A minibinder against a response regulatory domain from Nonlabens

The surface covered by the binder was formed by a helix near the start of the target and a loop and helix near its end. It mixed acidic and basic side chains with exposed leucines and a phenylalanine. The target was a response regulatory domain-containing protein from Nonlabens, and the binder was a minibinder of 69 residues. All structures and binding effects described here were computed, and none was measured.

Target sequence: MQRKNIVYIEDRLEDIQLFKRIIKKEFSDSNFISFDDSEKVRHLIENNEFEKIRPDLIFIDLKMPKISGLELLGDLNKQEFRRIPKIMFSSSTINSDIEHAYNLGANSYVEKPKSFQSLKYTVVSAVKYWVEINLS

Starting binder sequence: MFFYGLEFYSPSLIKKLKNIKTGAEAYKAFLNYMSEELGEEIDENDEEFISVLKKQLKELIKELKKEKQ

Folding the sequences together gives this model.
């Protein structure tokens, strides 16, 4: 069985590290890949290097310095990434942000949980559905 | 940008930290809490993760001191 590649684009190391530990504990047969610099991600997309990661699921934080998660979501609106689930993971619940994300091709928009227990529940639930249940 | 405030952590951890007088005891209590929440023993040789945890604890202690003022 081929290992799944779970990608998280997020500028805060604390969020990356908590997410990483949850994935490694709950989905030990999956690879966790993170990016803390949105400009680097844009560069990889523009140079056709990002698809070489072969992502199976992409989580994107909306609020990042330099290049926003919405801008990166638009950059990922390409044939190579069309079938890859793209999950916005954001503290924003503003309806225009949610509508904009779906218009740019988000498959899901998830509010960042405000407790560790709900963070773990949310991450596990999303990965189980998109990686283990959803057909891409 | 986004800091883990007092509400992110369990009330039992917050209560314990308020009663602890040394940094070493606070660090040990925090590591035990995170180990339970993550469901894994934390390798103290994992310098990147330990650095993140120490930063989180430092900010949490700072927030606790603000509440006492």
């Amino acid at each position: 069985m081929q290992r799944k590649n779970i990608v998280y684009i997020e500028d805060r190391l604390e969020d990356i590290q908590l997410f990483k530990r949850i994935i490694k504990k709950e989905f030990s047969d999956s690879n966790f890949i993170s990016f803390d610099d949105s400009e680097k991600v844009r560069h990889l997309i523009e140079n056709n290097e990002f698809e070489k990661i072969r992502p199976d699921l992409i989580f994107i934080d909306l609020k990042m310095p330099k290049i926003s998660g919405l801008e990166l979501l638009g950059d990922l609106n390409k044939q190579e990434f069309r079938r890859i689930p793209k999950i916005m993971f954001s503290s924003s619940t503003i309806n225009s942000d949610i509508e904009h994300a779906y218009n740019l091709g988000a498959n899901s928009y998830v509010e960042k949980p405000k407790s560790f227990q709900s963070l773990k529940y949310t991450v596990v639930s999303a990965v189980k559905y998109w990686v283990e249940i959803n057909l891409s | 940008m986004f800091f883990y405030g007092l509400e992110f952590y369990s009330p039992s951890l917050i209560k314990k930290l308020k009663n602890i007088k040394t940094g070493a005891e606070a660090y040990k209590a925090f590591l035990n809490y995170m180990s339970e929440e993550l469901g894994e023993e934390i390798d103290e040789n994992d310098e990147e993760f330990i650095s993140v945890l120490k930063k989180q604890l430092k900010e949490l202690i700072k927030e606790l001191k603000k509440e006492k003022q």

In the starting model, the binder's opening loop ran past target Arg12, Asp15 and Leu18 to Phe116. Its second helix met target Arg21 and Phe116, and its third lay along Glu14 and Gln17. Every substitution was made in the binder, and each variant was built on and compared with the best design so far, called the template.

The first variant carried L38Y. Leu38, in the binder's second helix, rested against target Arg21 and Phe116. The substitution was predicted to hurt binding. The variant could not be placed reliably on the target, so its contacts were unknown. A rigid ring with a polar hydroxyl may have fitted poorly in the space that leucine occupied.

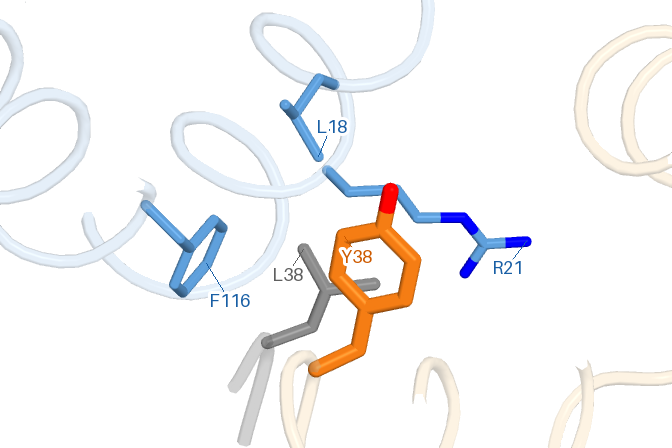
L38Y is shown with target Leu18, Arg21 and Phe116, with the old side chain gray, the new one orange and target residues blue. Throughout, dashed lines are the polar contacts of just the one model drawn; only those that persist from model to model count as bonds in the text.

F8I altered the opening loop, where Phe8 touched target Leu18, Lys114, Ser115 and Phe116 and made a backbone-to-backbone hydrogen bond with Phe116. In short, worse binding was likely. No dependable model of the complex emerged. Isoleucine is also hydrophobic, but it is shorter and branches beside the backbone, and it probably could not cover the same area as a flat ring.

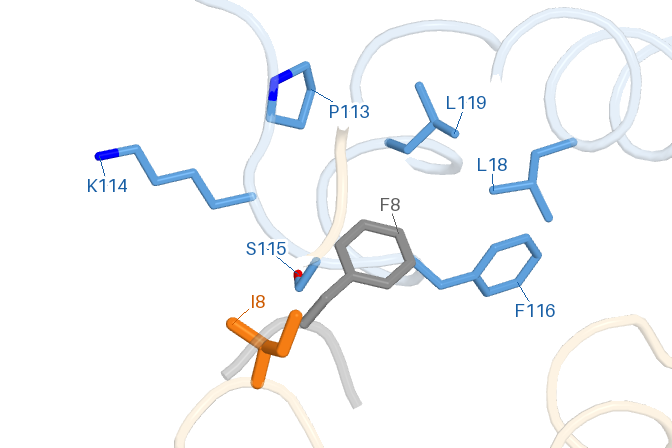
F8I is shown with target Leu18 and the stretch around Phe116.

F2W replaced Phe2, which lay against target Arg12 and hydrogen-bonded to it through the backbone. With tryptophan introduced, binding was expected to stay about the same. The variant's position on the target was uncertain, leaving no contacts to explain the result, and the template was retained.

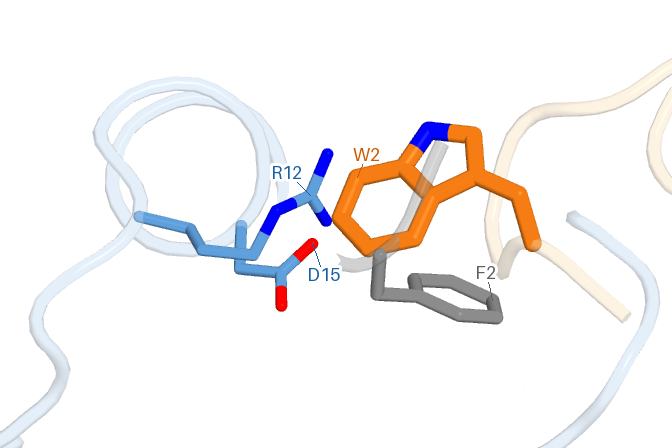
F2W, laid onto the earlier design's pose, is shown with target Arg12 and Asp15.

Next came E37D, in the second helix, where Glu37 leaned on target Phe116. The change was predicted to hurt binding, and the binder found no well-defined placement. Aspartate keeps the charge but has one methylene fewer, so it may have offered less nonpolar surface to the ring. It is also less suited to helices.

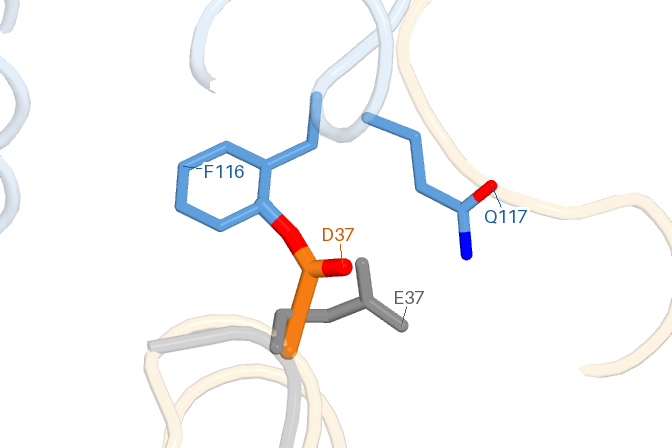
E37D is shown with target Phe116 and Gln117.

E40L fell in the loop after that helix, where Glu40 only grazed target Arg21. The forecast was for worse binding. The modelled complex was unreliable, and so slight an original contact did little to explain the loss. A large hydrophobic group may simply have been ill suited to this loop.

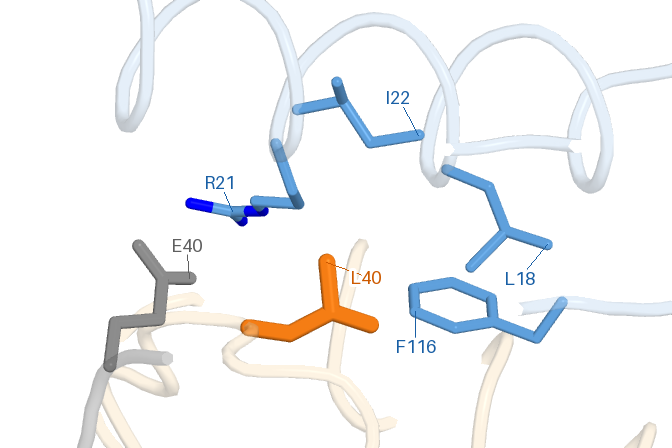
E40L, laid onto the earlier design's pose, is shown with target Leu18, Arg21, Ile22 and Phe116.

S10G and E37M were made together. Ser10, in a binder loop, had no lasting contact with the target, while Glu37 touched target Phe116. With both introduced, predicted binding improved, and the variant became the template. Gly10 stayed clear of the target and Met37 lay against Phe116. An uncharged, flexible chain plausibly suited the aromatic ring better, although glycine could have helped the loop, and the two effects were not separated.

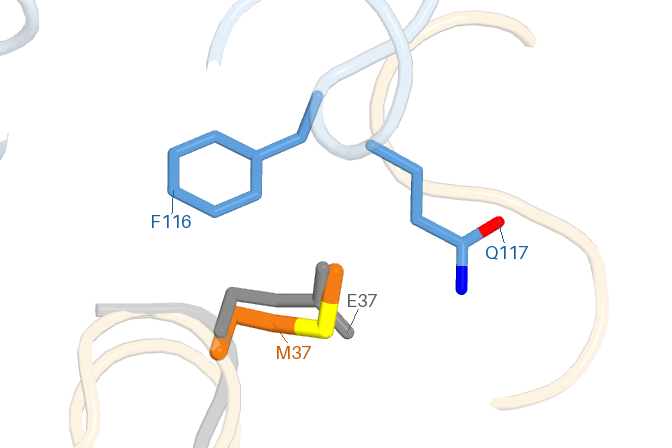
E37M is shown with target Phe116 and Gln117.

M37L then revisited the methionine beside target Phe116. It was predicted not to change binding, and methionine was kept. Leu37 touched the same ring. Considered with the aspartate result, this suggested that nonpolar surface mattered more here than exact shape.

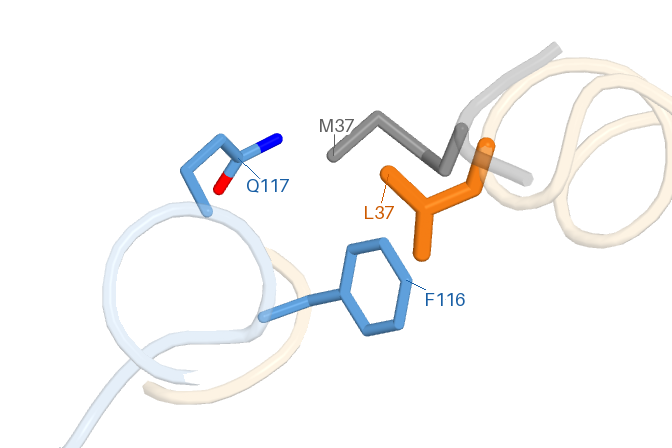
M37L is shown with target Phe116 and Gln117.

E48F lay in the loop before the third helix, where Glu48 rested on target Gln17 and hydrogen-bonded to it. The likely result was worse binding. No trustworthy arrangement of the two proteins was obtained. A phenyl ring cannot replace the carboxylate as a partner for the glutamine amide, which may account for the decline.

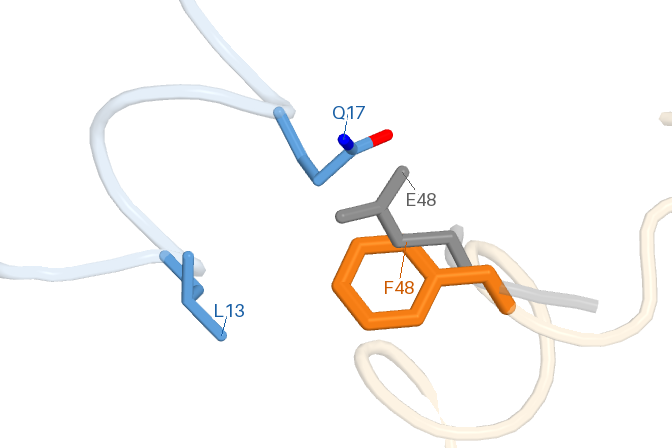
E48F is shown with target Leu13 and Gln17.

F49I changed the neighboring residue in the third helix, whose ring lay against target Gln17 and Arg21. With isoleucine in place, binding was expected to weaken. The binder's placement was again uncertain. Aromatic faces associate well with amide and guanidinium groups, and a branched aliphatic chain was probably a poor substitute.

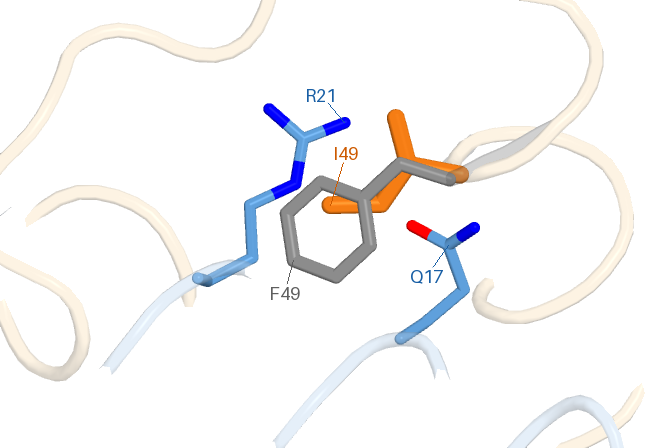
F49I is shown with target Gln17 and Arg21.

Farther along that helix came Q56L, at a glutamine that touched target Glu14. It was predicted to help binding and was carried forward. Leu56 kept the contact, perhaps covering the methylenes of the glutamate with less need to shed water than an amide has. Elsewhere, binder Met37 reached target Gln117, and Lys55 settled against Glu14 while Tyr4 drew away from it, so a small shift of the whole interface may have contributed.

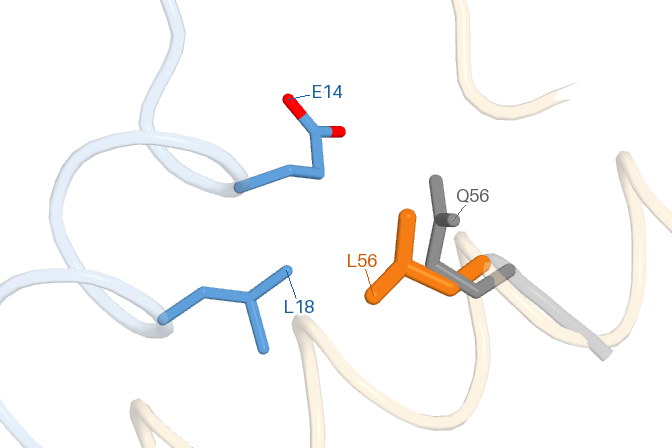
Q56L is shown with target Glu14 and Leu18.

L38A returned to the leucine that met target Arg21 and Phe116. In brief, far worse binding was likely. No reliable complex was modelled. A lone methyl group probably left a gap between the two target side chains. Since tyrosine had also fared poorly, the site appeared to need a nonpolar group of about leucine's size.

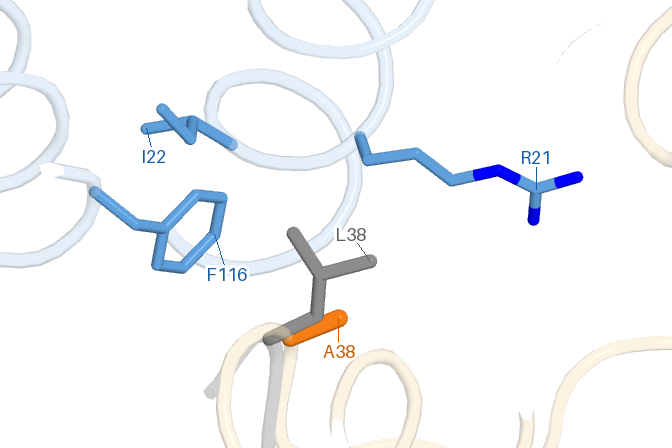
L38A is shown with target Arg21, Ile22 and Phe116.

E40D shortened Glu40, which in this template's model formed a salt bridge with target Arg21. With aspartate introduced, predicted binding stayed about the same, and the template stood. Asp40 lay against target Lys25 instead. Either the new contact compensated or the salt bridge had been worth little, as is common for ion pairs exposed to water.

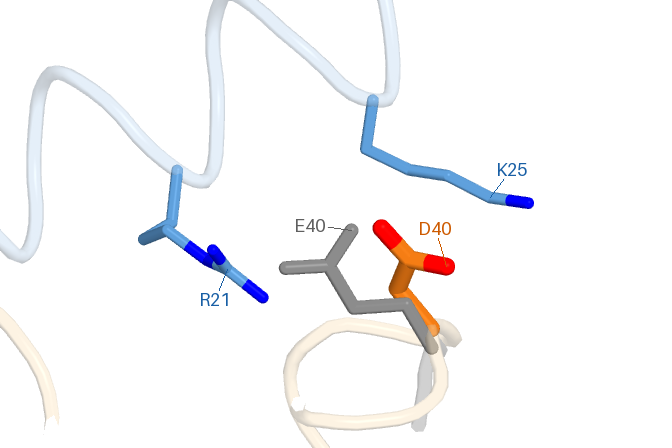
E40D is shown with target Arg21 and Lys25.

Near the binder's amino terminus, F3L replaced a ring that only brushed target Arg12. The substitution was predicted to help binding, and it joined the template. Leu3 made light contact with target Arg12, Asp15 and Lys112, while binder Phe2 lost its backbone hydrogen bond to Arg12. These changes did not clearly explain the gain, though the smaller side chain may have let the loop settle more easily.

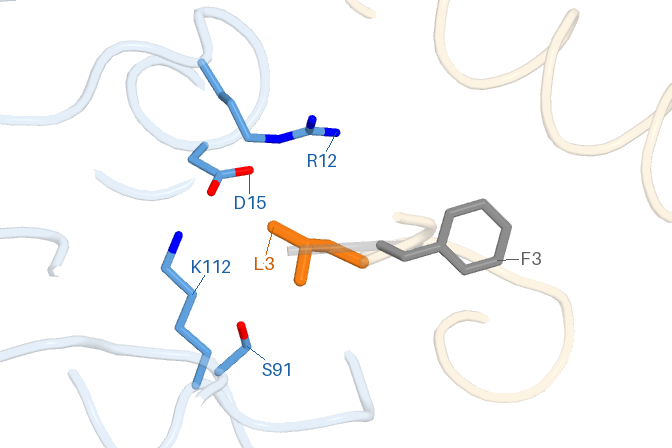
F3L is shown with target Arg12, Asp15, Ser91 and Lys112.

E40A and F49Y were combined in the next variant. Glu40 now only skimmed target Arg21, and Phe49 lay on Gln17 and Arg21. The forecast was no change in binding, and the pair was not adopted. Ala40 brushed target Lys25, Tyr49 kept Arg21 but left Gln17, and binder Leu56 reached target Leu18. Keeping an aromatic ring may have preserved what isoleucine could not, although opposing effects of the two substitutions could not be excluded.

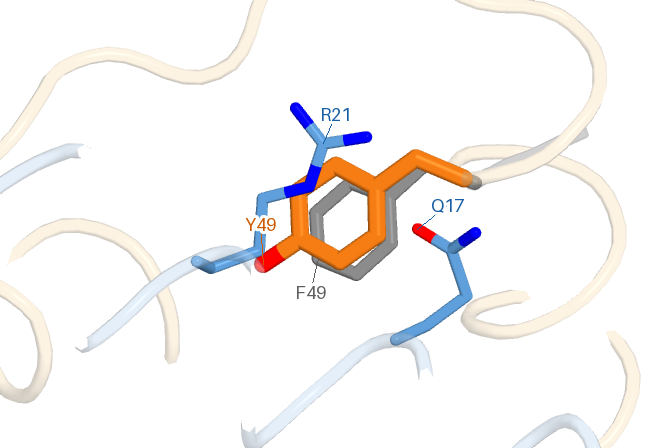
F49Y is shown with target Gln17 and Arg21.

L38A was then made in the current template, where Leu38 still touched target Arg21 and Phe116. With alanine introduced, binding was again expected to weaken greatly. Once more the complex had no dependable structure. The intervening change at binder position 3 had apparently done nothing to relieve the need for leucine's bulk.

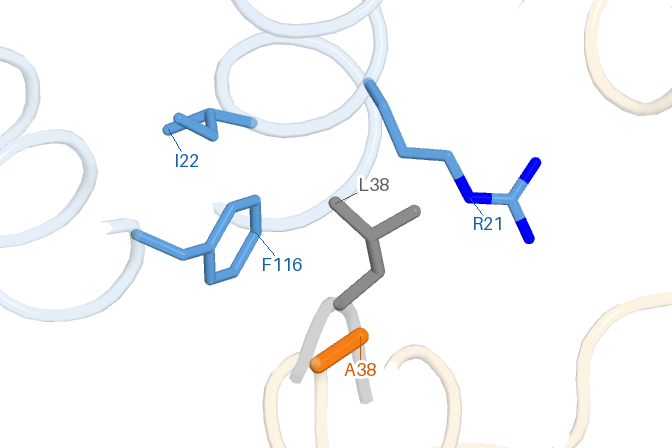
L38A is shown with target Arg21, Ile22 and Phe116.

Another variant paired E40A with S51P. Glu40 grazed target Arg21, and Ser51, early in the third helix, had no persistent target contact. The pair was predicted to help binding and became the template. Ala40 lightly touched target Lys25, and Pro51 remained off the interface. Binder Glu48 moved from target Gln17 into a salt bridge with Lys20, and Phe49 reached Leu18. Proline is often accommodated in the first turn of a helix and may have steadied this region, but neither substitution was tested alone.

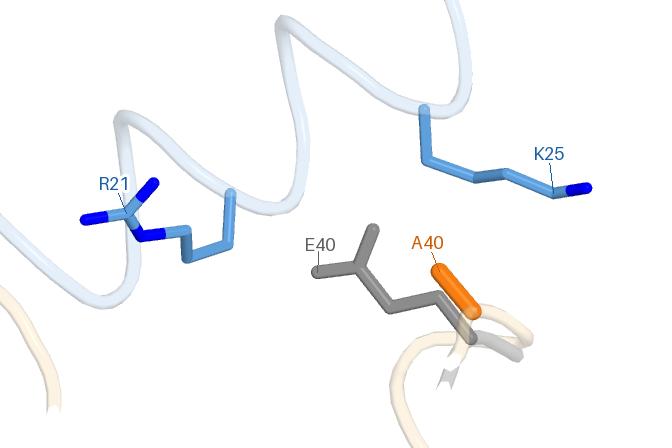
E40A is shown with target Arg21 and Lys25.

Y4L and E48M were introduced together. Tyr4 lay across target Glu14, Asp15 and Leu18 and hydrogen-bonded to Asp15, while Glu48 paired with target Lys20. The likely outcome was far worse binding. Leu4 made no sustained contact, and Met48 only brushed target Leu13 and Gln17. Binder Leu3 also left target Lys112, although Phe2 regained its backbone bond to Arg12. Both replacements removed a polar interaction, and the loss could not be apportioned between them.

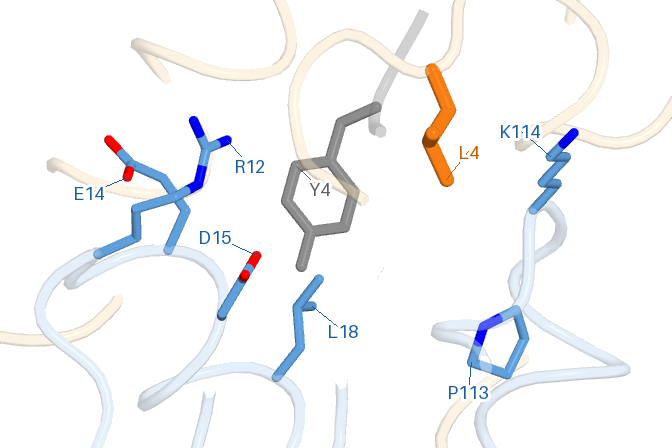
Y4L is shown with nearby target residues, including Glu14, Asp15 and Leu18.

F8Y added a hydroxyl to Phe8, which touched target Leu18, Lys114, Ser115, Phe116 and Leu119. With tyrosine in place, predicted binding weakened. Tyr8 kept the backbone hydrogen bond and its contacts from Lys114 to Phe116 but lost both leucines, and binder Tyr4 no longer rested against target Asp15. The hydroxyl probably kept the ring from seating in a nonpolar recess.

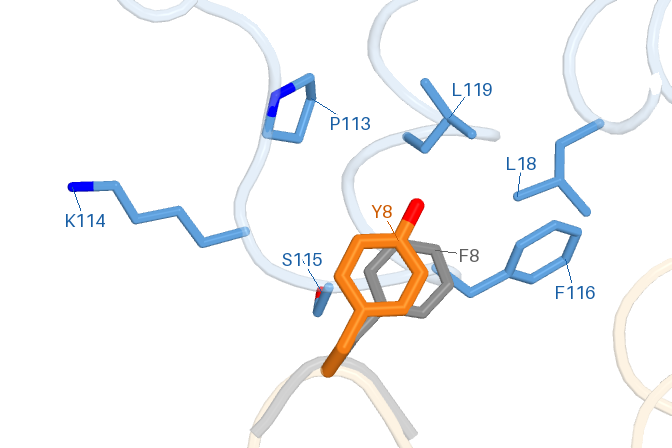
F8Y is shown with target Leu18, Leu119 and the stretch from Pro113 to Phe116.

The best design overall therefore carried F3L, S10G, E37M, E40A, S51P and Q56L. It was predicted to bind far better than the starting design, and its interface was modelled with confidence.

Final binder sequence: MFLYGLEFYGPSLIKKLKNIKTGAEAYKAFLNYMSEMLGAEIDENDEEFIPVLKKLLKELIKELKKEKQ

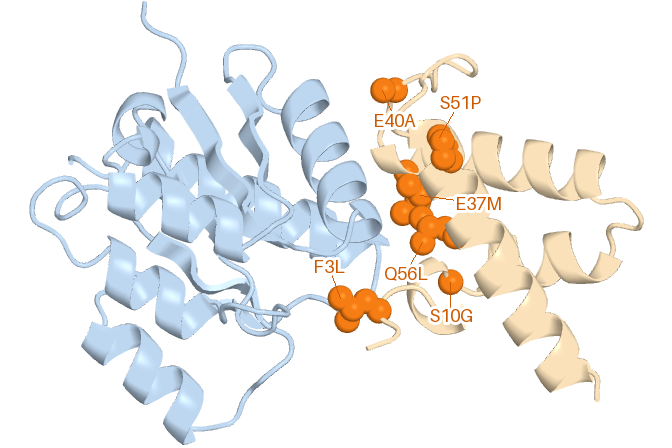
The final complex is shown with the target pale blue, the binder pale orange and the side chains that differ from the start as orange spheres.

The predictions favored a closely fitted nonpolar center around target Leu18 and Phe116. Binder position 8 called for phenylalanine over isoleucine or tyrosine, with its backbone bonded to Phe116, and position 38 for leucine over alanine or tyrosine. Position 37 accepted methionine or leucine but not aspartate. An aromatic ring was preferred at position 49, against target Arg21, and leucine was favored at positions 3 and 56.

Around this center, the predictions favored keeping polar partners: binder Tyr4 for target Asp15, and Glu48 for Gln17 or Lys20. Binder Asp46 and Lys55 formed modelled salt bridges with target Arg21 and Glu14, but were never varied, nor was Glu59, which sat near the like charge of Glu14. Position 40 tolerated small or acidic residues. The changes to avoid were those that reshaped the central side chains or put bulky hydrophobic groups at loop positions 40 and 48.